The target was the pyridoxamine 5'-phosphate oxidase N-terminal domain-containing protein from Ilumatobacter.

Target sequence: MKLPEAYFDLLDAPVNGLLATVMSSGAPQVSPVWFLRDGDEILVSSVGGRLRERHVSANPSVAFTVVDPRNLMRYIEIRGTMTVTADPTASTRDAVCRKHGFEDGTAFDKPGTPRITLRLTPTFVVEH

Starting nanobody, numbered sequentially along the chain: EVQLVESGGGLVQAGGSLRLSCVASGITDGLIEMAWYRQPPGNERDWVATIVKDLTRYADSVKGRFTVSRDNAKNTLYLQMNSLEPEDTATYYCWDQDRLIWGQGTLVTVSS

Predicted structure:
């Protein structure tokens, strides 16, 4: 599914997204994340072996919202399926860090921190 | 209830300095990703500076003159503004990027 070009200004800006996942209990969980738009998909870098990876692996159904900090009534909600892939060079972390103006992504991790890429493929979009 | 309250604004002559504070209440897990924005009279709210952990980033118009910092023990964000110019006149807002919360703002007026 294509993402609306009218929201690329927001999706490409150095702002946080809110990622909702489903816990093993079936309850929702939402947390702020840095993200990167890759065409019509959303990438999130996550530390491997942690709760977010386990939740997404068990239930790939997610929702993702980005709010315009200049106008809190303007936001986009993206629902879809999230997949997990290895990121041994931490390339997604580094690209997301550069989006936010930080050239050295290693400043955010201890040495040897494993990184994975979470990829959201949209199935439904709500524009506000 | 989480609230952000800015203070330290006022009238200052060009070339002067001010230190703005933003105190967060109702927070138990610290301030992680915070920013300052400013809204000049009759204009949109513009990004000024961001701090995440100990890393900082600044708008080009304030780089070298403004410094953002924080004290997590006090849940307080600071903006040190030096070499102020009339173009820095604005209402300054504190923004919590994780919680999506704005403060109410503090007015800074820089006279020539």
């Amino acid at each position: 599914m294509k993402l609306p070009e009218a929201y690329f200004d927001l999706l490409d800006a150095p702002v946080n997204g809110l990622l909702a996942t489903v816990m093993s209990s079936g309850a929702p969980q939402v947390s702020p994340v840095w993200f990167l738009r890759d065409g019509d998909e959303i990438l999130v870098s996550s530390v491997g072996g942690r709760l977010r990876e386990r939740h997404v692996s068990a239930n790939p159904s997610v929702a993702f919202t980005v709010v315009d900090p200049r106008n809190l009534m303007r936001y986009i909600e993206i629902r879809g399926t999230m997949t997990v892939t290895a990121d041994p060079t931490a390339s997604t972390r580094d690209a997301v860090c550069r989006k936010h103006g930080f050239e050295d992504g290693t400043a955010f991790d201890k040495p040897g921190t494993p990184r994975i890429t979470l990829r959201l493929t949209p199935t439904f979009v709500v524009e506000h | 209830e989480v609230q952000l309250v800015e203070s330290g604004g006022g009238l200052v002559q060009a070339g002067g300095s001010l230190r703005l504070s933003c105190v967060a209440s109702g927070i138990t897990d610290g301030l992680i990703e915070m920013a300052w924005y400013r809204q000049p009279p009759g204009n949109e709210r513009d990004w000024v500076a961001t701090i995440v952990k100990d890393l900082t980033r600044y708008a080009d118009s304030v780089k070298g003159r403004f410094t953002v910092s924080r004290d997590n023990a006090k849940n307080t964000l600071y903006l040190q503004m030096n070499s102020l110019e009339p173009e820095d006149t604005a209402t300054y807002y504190c923004w919590d990027q994780d919680r999506l919360i704005w403060g109410q703002g503090t007015l800074v007026t820089v006279s020539s």

Every structure described here, and every gain, loss or lack of change in binding, was a computational estimate rather than a measurement.

Step 1 introduced p.Lys53Phe/p.Leu55Arg into CDR2 of the starting nanobody, which could not be placed reliably on the target, so neither original residue had known partners. The pair was flagged as lowering predicted affinity. The variant could not be placed either, leaving no contacts to explain the decline. The starting sequence remained the parent, meaning the best design so far and the basis of the next step.

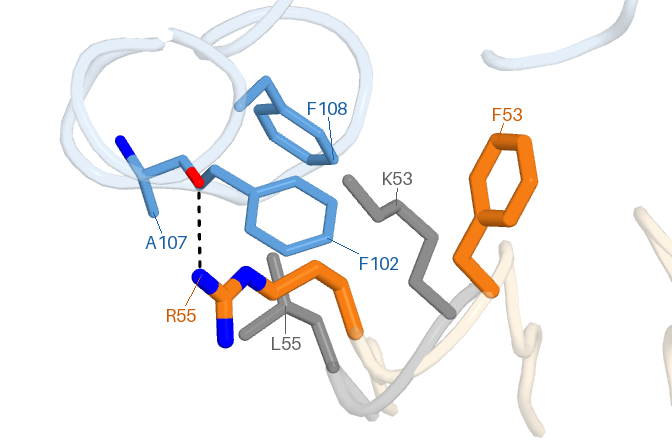
The binder's p.Lys53Phe/p.Leu55Arg is shown with target Phe102, Ala107 and Phe108, with old side chains in gray, new ones in orange and target residues in blue. The close-ups each come from a single predicted structure, whose polar contacts are dashed; the text counts only contacts that most of the models share.

Step 2 made p.Arg57Gly, also in CDR2, at a residue whose contacts were likewise undefined. The substitution was expected to improve binding greatly, and the variant became the parent. A credible binding mode now emerged, with Gly57 lying lightly against the target's His100, Gly101 and Phe102. Glycine has no side chain to contribute, so the benefit probably came from removing a long, charged group that had kept CDR2 from approaching this stretch of the target.

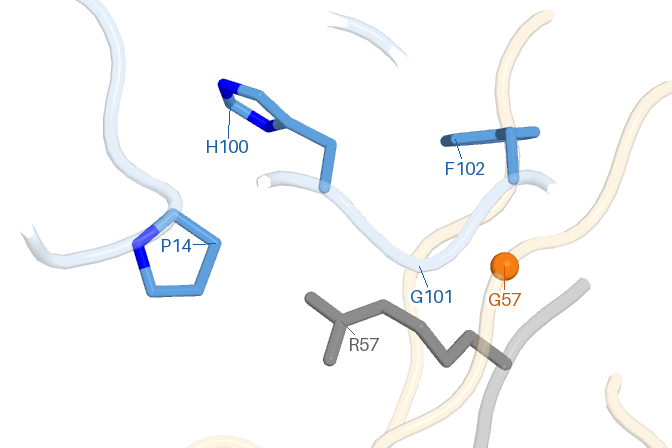
The binder's p.Arg57Gly is shown with target Pro14, His100, Gly101 and Phe102.

In step 3, p.Thr50Asn replaced a CDR2 threonine that grazed the target's Phe102. When it was applied, predicted binding fell sharply, and the parent was kept. The model no longer settled on a dependable arrangement of the two proteins. Asparagine lacks the methyl group of threonine and carries a polar amide, which may have been poorly accommodated beside an aromatic ring.

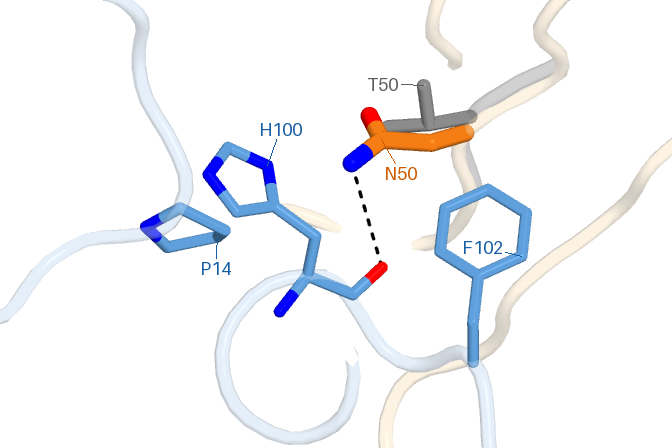
The binder's p.Thr50Asn is shown with target Pro14, His100 and Phe102.

Step 4 combined p.Leu55Val/p.Thr56Trp in CDR2. Leu55 had rested against a hydrophobic patch formed by the target's Phe102, Ala107 and Phe108, while Thr56 only brushed Gly101 and Phe102. Following these substitutions, the binder was predicted to hold the target far less tightly, and they were discarded. No reliable complex was obtained. The shorter valine may have failed to reach the patch, or the bulky tryptophan may have crowded the loop, but the two effects could not be separated.

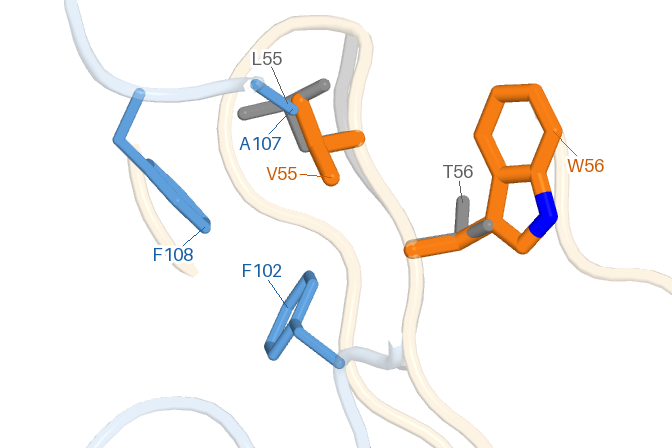
The binder's p.Leu55Val/p.Thr56Trp is shown with target Phe102, Ala107 and Phe108.

Step 5 moved to CDR3 with p.Gln97Leu, where the glutamine had lain against the target's Asn16. Computed against the parent, the outcome was strongly negative for binding, and glutamine was retained. The variant had no well-defined position on the target. A branched, purely aliphatic side chain was perhaps a poor partner for the amide of Asn16, although no contacts were available to confirm this.

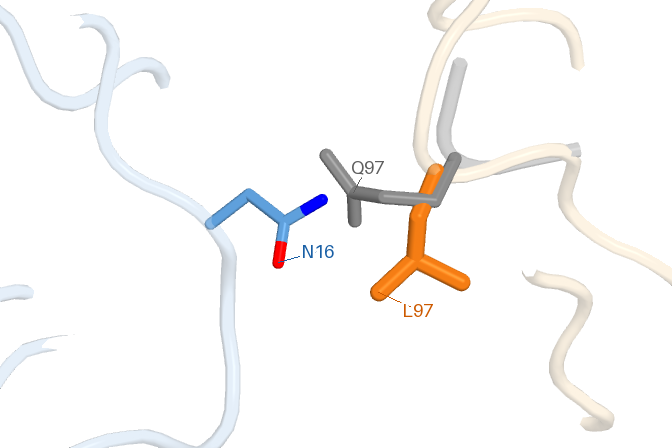
The binder's p.Gln97Leu is shown with target Asn16.

Step 6 made p.Leu55Gly/p.Tyr58Lys in CDR2. Leu55 covered the target's Phe102, Ala107 and Phe108, and the backbone of Tyr58 was hydrogen-bonded to that of the target's Gly101. Once both substitutions were in the sequence, predicted affinity was much lower, so the parent stood. Lys58 preserved the backbone bond, but Gly55 kept only a faint contact with Phe102. The binder's Val52 came to rest on that ring without making up the deficit. Uncovering the hydrophobic patch was a plausible cause, though a cost from the lysine could not be excluded.

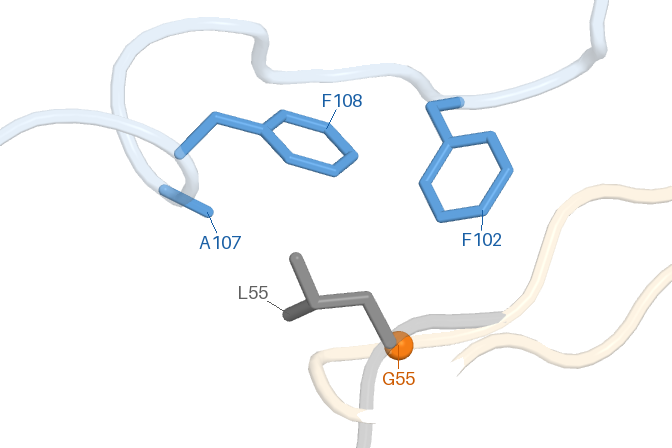
The binder's p.Leu55Gly is shown with target Phe102, Ala107 and Phe108.

Step 7 tested p.Gly57Ser at the glycine that skimmed the target's His100, Gly101 and Phe102. The substitution was flagged for a large fall in predicted affinity and was not kept. Locally it looked productive, since the serine formed a hydrogen bond to the backbone of His100 and pressed against Gly101 and Phe102. However, the binder's framework Trp47 lost its contacts with the target's Pro14 and His100, and the backbone bond between binder Tyr58 and target Gly101 disappeared. Even a small side chain seemed to pry the surfaces apart, costing more than its own interactions returned.

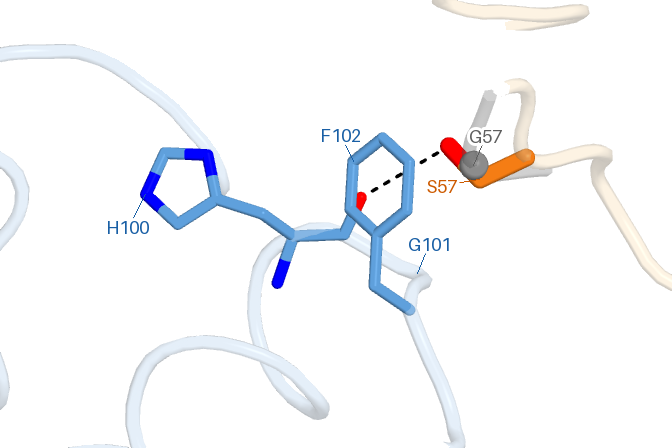
The binder's p.Gly57Ser is shown with target His100, Gly101 and Phe102.

Step 8 returned to the CDR3 glutamine beside the target's Asn16 with p.Gln97Trp. This substitution was expected to strengthen binding, and the variant became the new parent. Trp97 kept the contact with Asn16 and extended across the target's Val15 and Pro69. Since leucine had fared badly here, hydrophobicity alone was an unlikely explanation. The broad, flat indole probably succeeded by spanning the neighbouring nonpolar residues while remaining compatible with the asparagine.

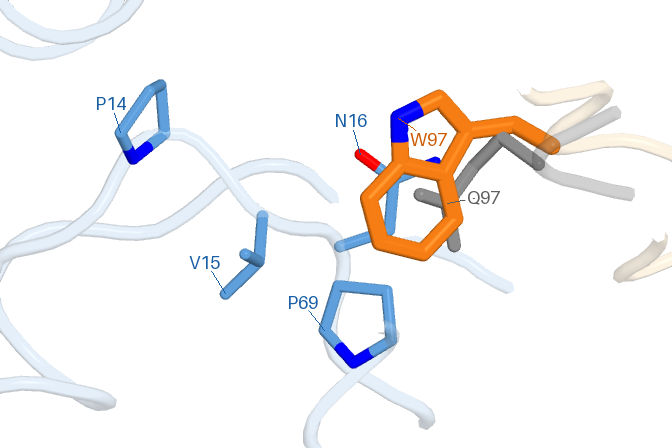
The binder's p.Gln97Trp is shown with target Pro14, Val15, Asn16 and Pro69.

Step 9 introduced p.Tyr58Leu at the CDR2 residue whose main chain bonded to the target's Gly101. When it was applied, predicted binding stayed about level, and the parent was not replaced. Leu58 made the same hydrogen bond. An interaction between backbones needs no particular side chain, which probably explained why the aromatic ring was dispensable.

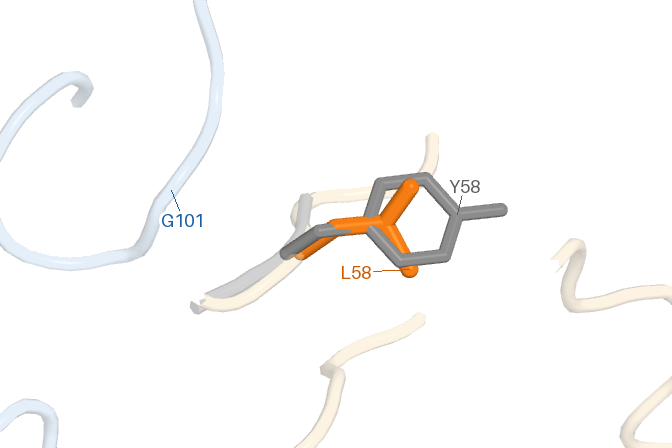
The binder's p.Tyr58Leu is shown with target Gly101.

Step 10 made p.Glu33Leu in CDR1. The glutamate had been hydrogen-bonded to the target's Asn16 and Trp34 and had also leaned against the Trp34 ring. Following the substitution, the binder was modelled as binding far more weakly, and Glu33 was kept. The variant could not be positioned with any certainty. Leucine offered nonpolar bulk but no hydrogen-bond acceptor, which suggested that the polar interactions of the carboxylate helped to fix the binder in place.

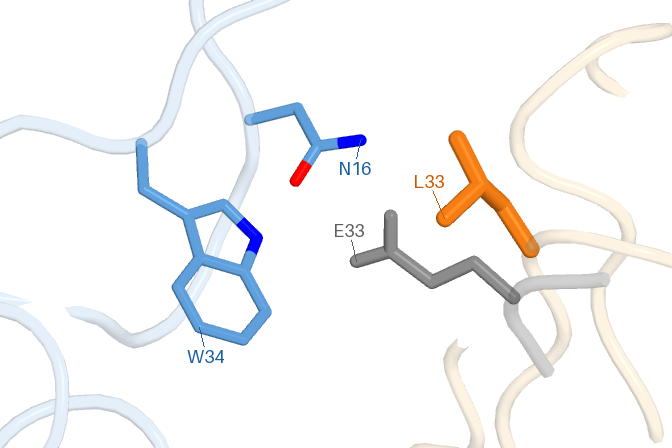
The binder's p.Glu33Leu is shown with target Asn16 and Trp34.

Step 11 paired substitutions in CDR2 and CDR3, p.Tyr58Phe/p.Leu100Met. Tyr58 supplied the backbone bond to the target's Gly101, and the binder's Leu100 made only marginal contact with the target's Leu72. Computed against the parent, the outcome was positive for binding, and both substitutions were carried forward. Phe58 retained the backbone bond, while Met100 settled against Val67 on a strand of the target. The longer, more flexible methionine may have reached a nonpolar surface that leucine could not, but neither substitution was tested alone, so the gain belonged to the pair.

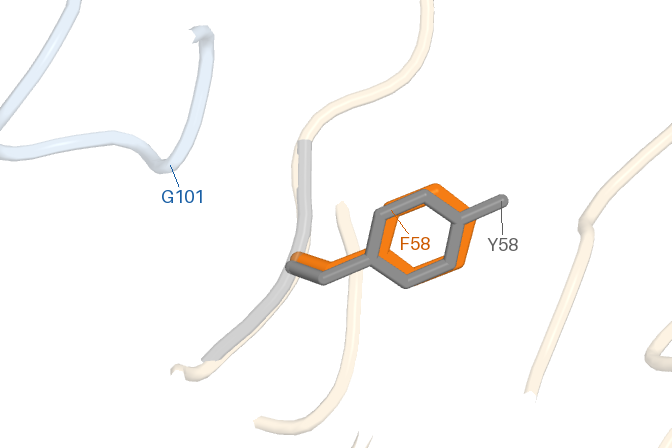
The binder's p.Tyr58Phe is shown with target Gly101.

In step 12, p.Gly57Arg restored the original residue where glycine lightly touched the target's His100, Gly101 and Phe102. Once arginine was back in the sequence, predicted affinity was far lower, and the reversion was rejected. As with the starting design, no trustworthy binding mode was found. The gains made since step 2 evidently could not offset a large side chain here, consistent with a need for very close approach.

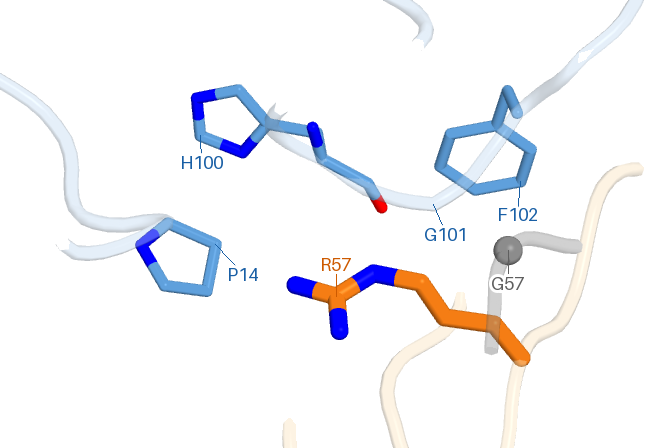
The binder's p.Gly57Arg is shown with target Pro14, His100, Gly101 and Phe102.

Step 13 tested p.Leu55Met at the CDR2 leucine that lay on the target's Phe102, Ala107 and Phe108. Predicted affinity registered as essentially flat, and the parent kept its leucine. Methionine engaged the same residues. Together with the poor showing of the paired variants containing valine or glycine, this suggested that the patch needed a hydrophobic side chain of sufficient reach, with some latitude in shape.

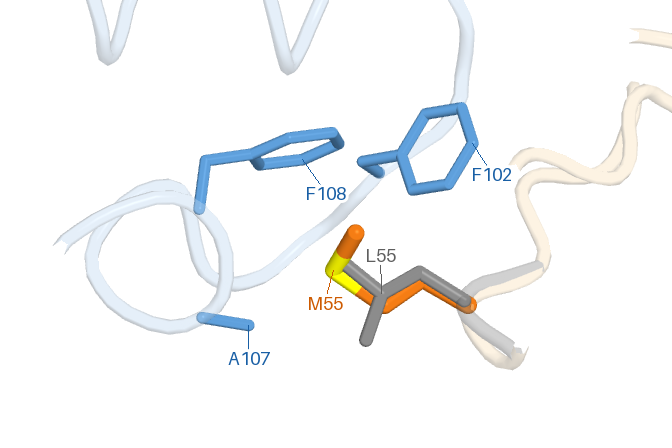
The binder's p.Leu55Met is shown with target Phe102, Ala107 and Phe108.

Step 14 combined p.Thr50Met/p.Phe58Tyr in CDR2. In this parent, Thr50 sat firmly against the target's Phe102, and Phe58 made the backbone bond to Gly101. The pair was expected to weaken binding severely and was dropped. Tyr58 kept the bond and Met50 reached the target's Trp34, His100 and Phe102, but the binder's Glu33 no longer lay against the Trp34 ring. The methionine may therefore have gained contacts by intruding on an important neighbour. Tyrosine had been tolerated in earlier parents, which made crowding at position 50 the likelier cause without proving it.

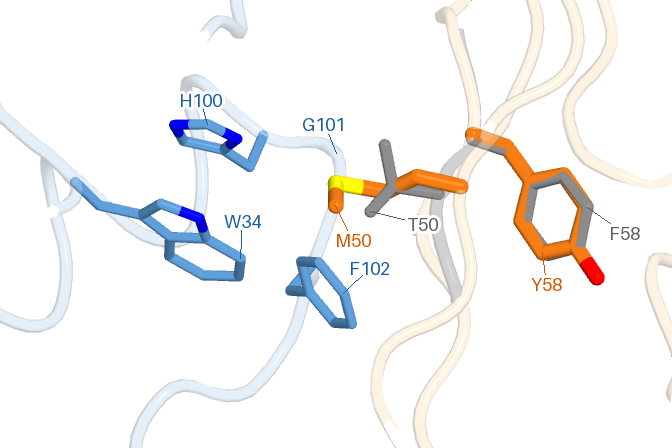
The binder's p.Thr50Met/p.Phe58Tyr is shown with target Trp34, His100, Gly101 and Phe102.

Step 15 made p.Trp95Val in CDR3, where the tryptophan rested on the target's Pro69. When this was applied, computed binding dropped steeply, and the tryptophan was retained. The complex could no longer be modelled with confidence. Proline rings pack well against aromatic faces, and the much smaller valine probably left a gap, although it might also have altered how CDR3 was supported.

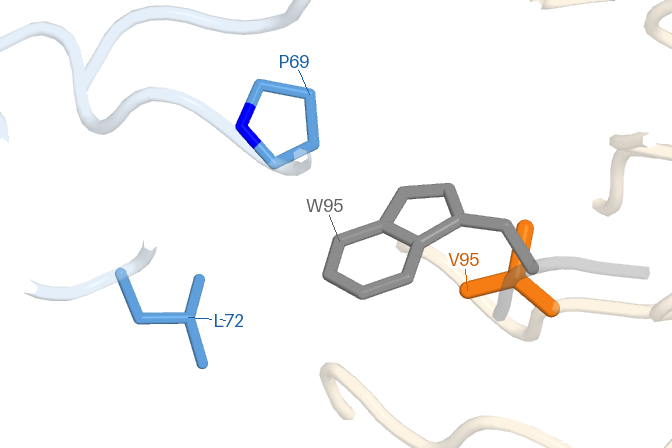
The binder's p.Trp95Val is shown with target Pro69 and Leu72.

Step 16 introduced p.Thr56Asn/p.Gly57Arg in CDR2. Both original residues made slight contact with the target's Gly101 and Phe102, and Gly57 also with His100. Following the substitutions, the binder was predicted to bind much less tightly, leaving the parent unchanged. Its placement on the target was again uncertain. Arg57 alone had produced such a loss in step 12, so the result showed only that Asn56 did not rescue it.

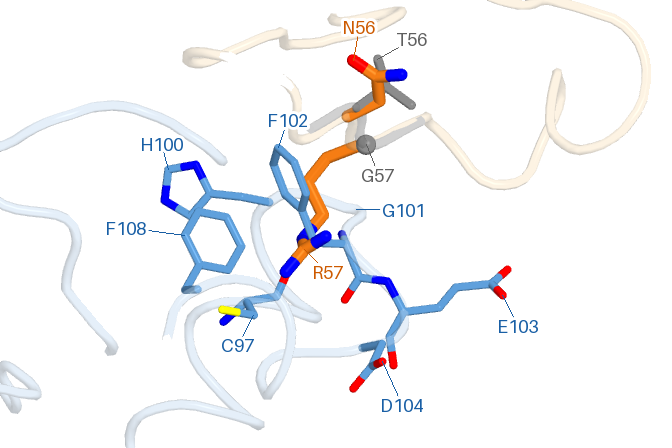
The binder's p.Thr56Asn/p.Gly57Arg, laid onto the earlier design's pose, is shown with target Cys97, His100, Gly101, Phe102, Glu103, Asp104 and Phe108.

Step 17 tested p.Phe58Leu at the CDR2 residue bonded through its backbone to the target's Gly101. Computed against the parent, the outcome was roughly neutral for binding, and phenylalanine stayed. Leu58 preserved the bond, and the binder's Val52 gained a contact with the target's Phe108 that brought no evident advantage. As in step 9, the position appeared to contribute mainly through its main chain.

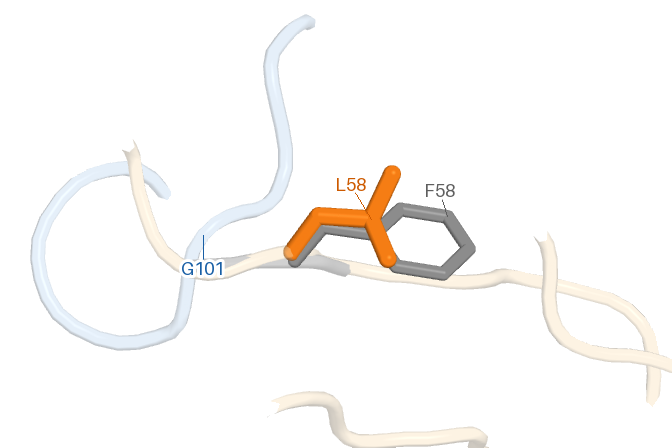
The binder's p.Phe58Leu is shown with target Gly101.

The best design overall was therefore the product of step 11, carrying p.Arg57Gly/p.Tyr58Phe/p.Gln97Trp/p.Leu100Met. It was predicted to bind far better than the starting nanobody, with a confidently modelled interface.

Final sequence: EVQLVESGGGLVQAGGSLRLSCVASGITDGLIEMAWYRQPPGNERDWVATIVKDLTGFADSVKGRFTVSRDNAKNTLYLQMNSLEPEDTATYYCWDWDRMIWGQGTLVTVSS

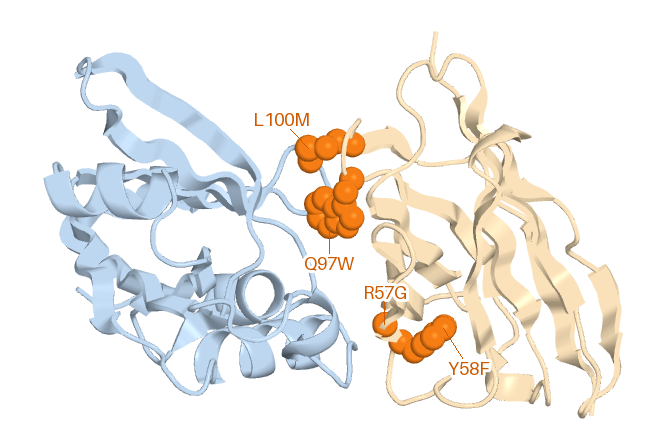
The whole final complex is shown with the target in pale blue, the binder in pale orange and the side chains that differ from the start as orange spheres.

Taken together, the predictions favored a binder whose CDR2 lay close against the target's His100, Gly101 and Phe102. This called for glycine at binder position 57, a compact threonine at 50, and leucine or methionine at 55 to cover the target's Phe102, Ala107 and Phe108. Position 58 supplied a backbone bond to Gly101 and accepted tyrosine, phenylalanine or leucine. In CDR1, the favored residue was Glu33, hydrogen-bonded to the target's Asn16 and Trp34. In CDR3, the models preferred large aromatics, with Trp95 on the target's Pro69 and Trp97 across Val15, Asn16 and Pro69. The binder's Met100 on target Val67 was favored only as part of a pair.

Other binder residues completed the modelled interface but were never varied. Val52 lay against the target's Trp34, Trp47 against Pro14 and His100, and Trp102 against Pro69, to whose backbone it was also hydrogen-bonded. The binder's Glu44 and Lys63 formed salt bridges with the target's Arg70 and Glu103, respectively, and its Arg45 also rested on Arg70.

The predictions argued against serine or arginine at binder position 57, asparagine at 50, leucine at 33 or 97, and valine at 95. On the weaker evidence of paired substitutions, they also discouraged shortening residue 55 or enlarging residue 50. More generally, they did not favor new contacts that came at the expense of established ones nearby.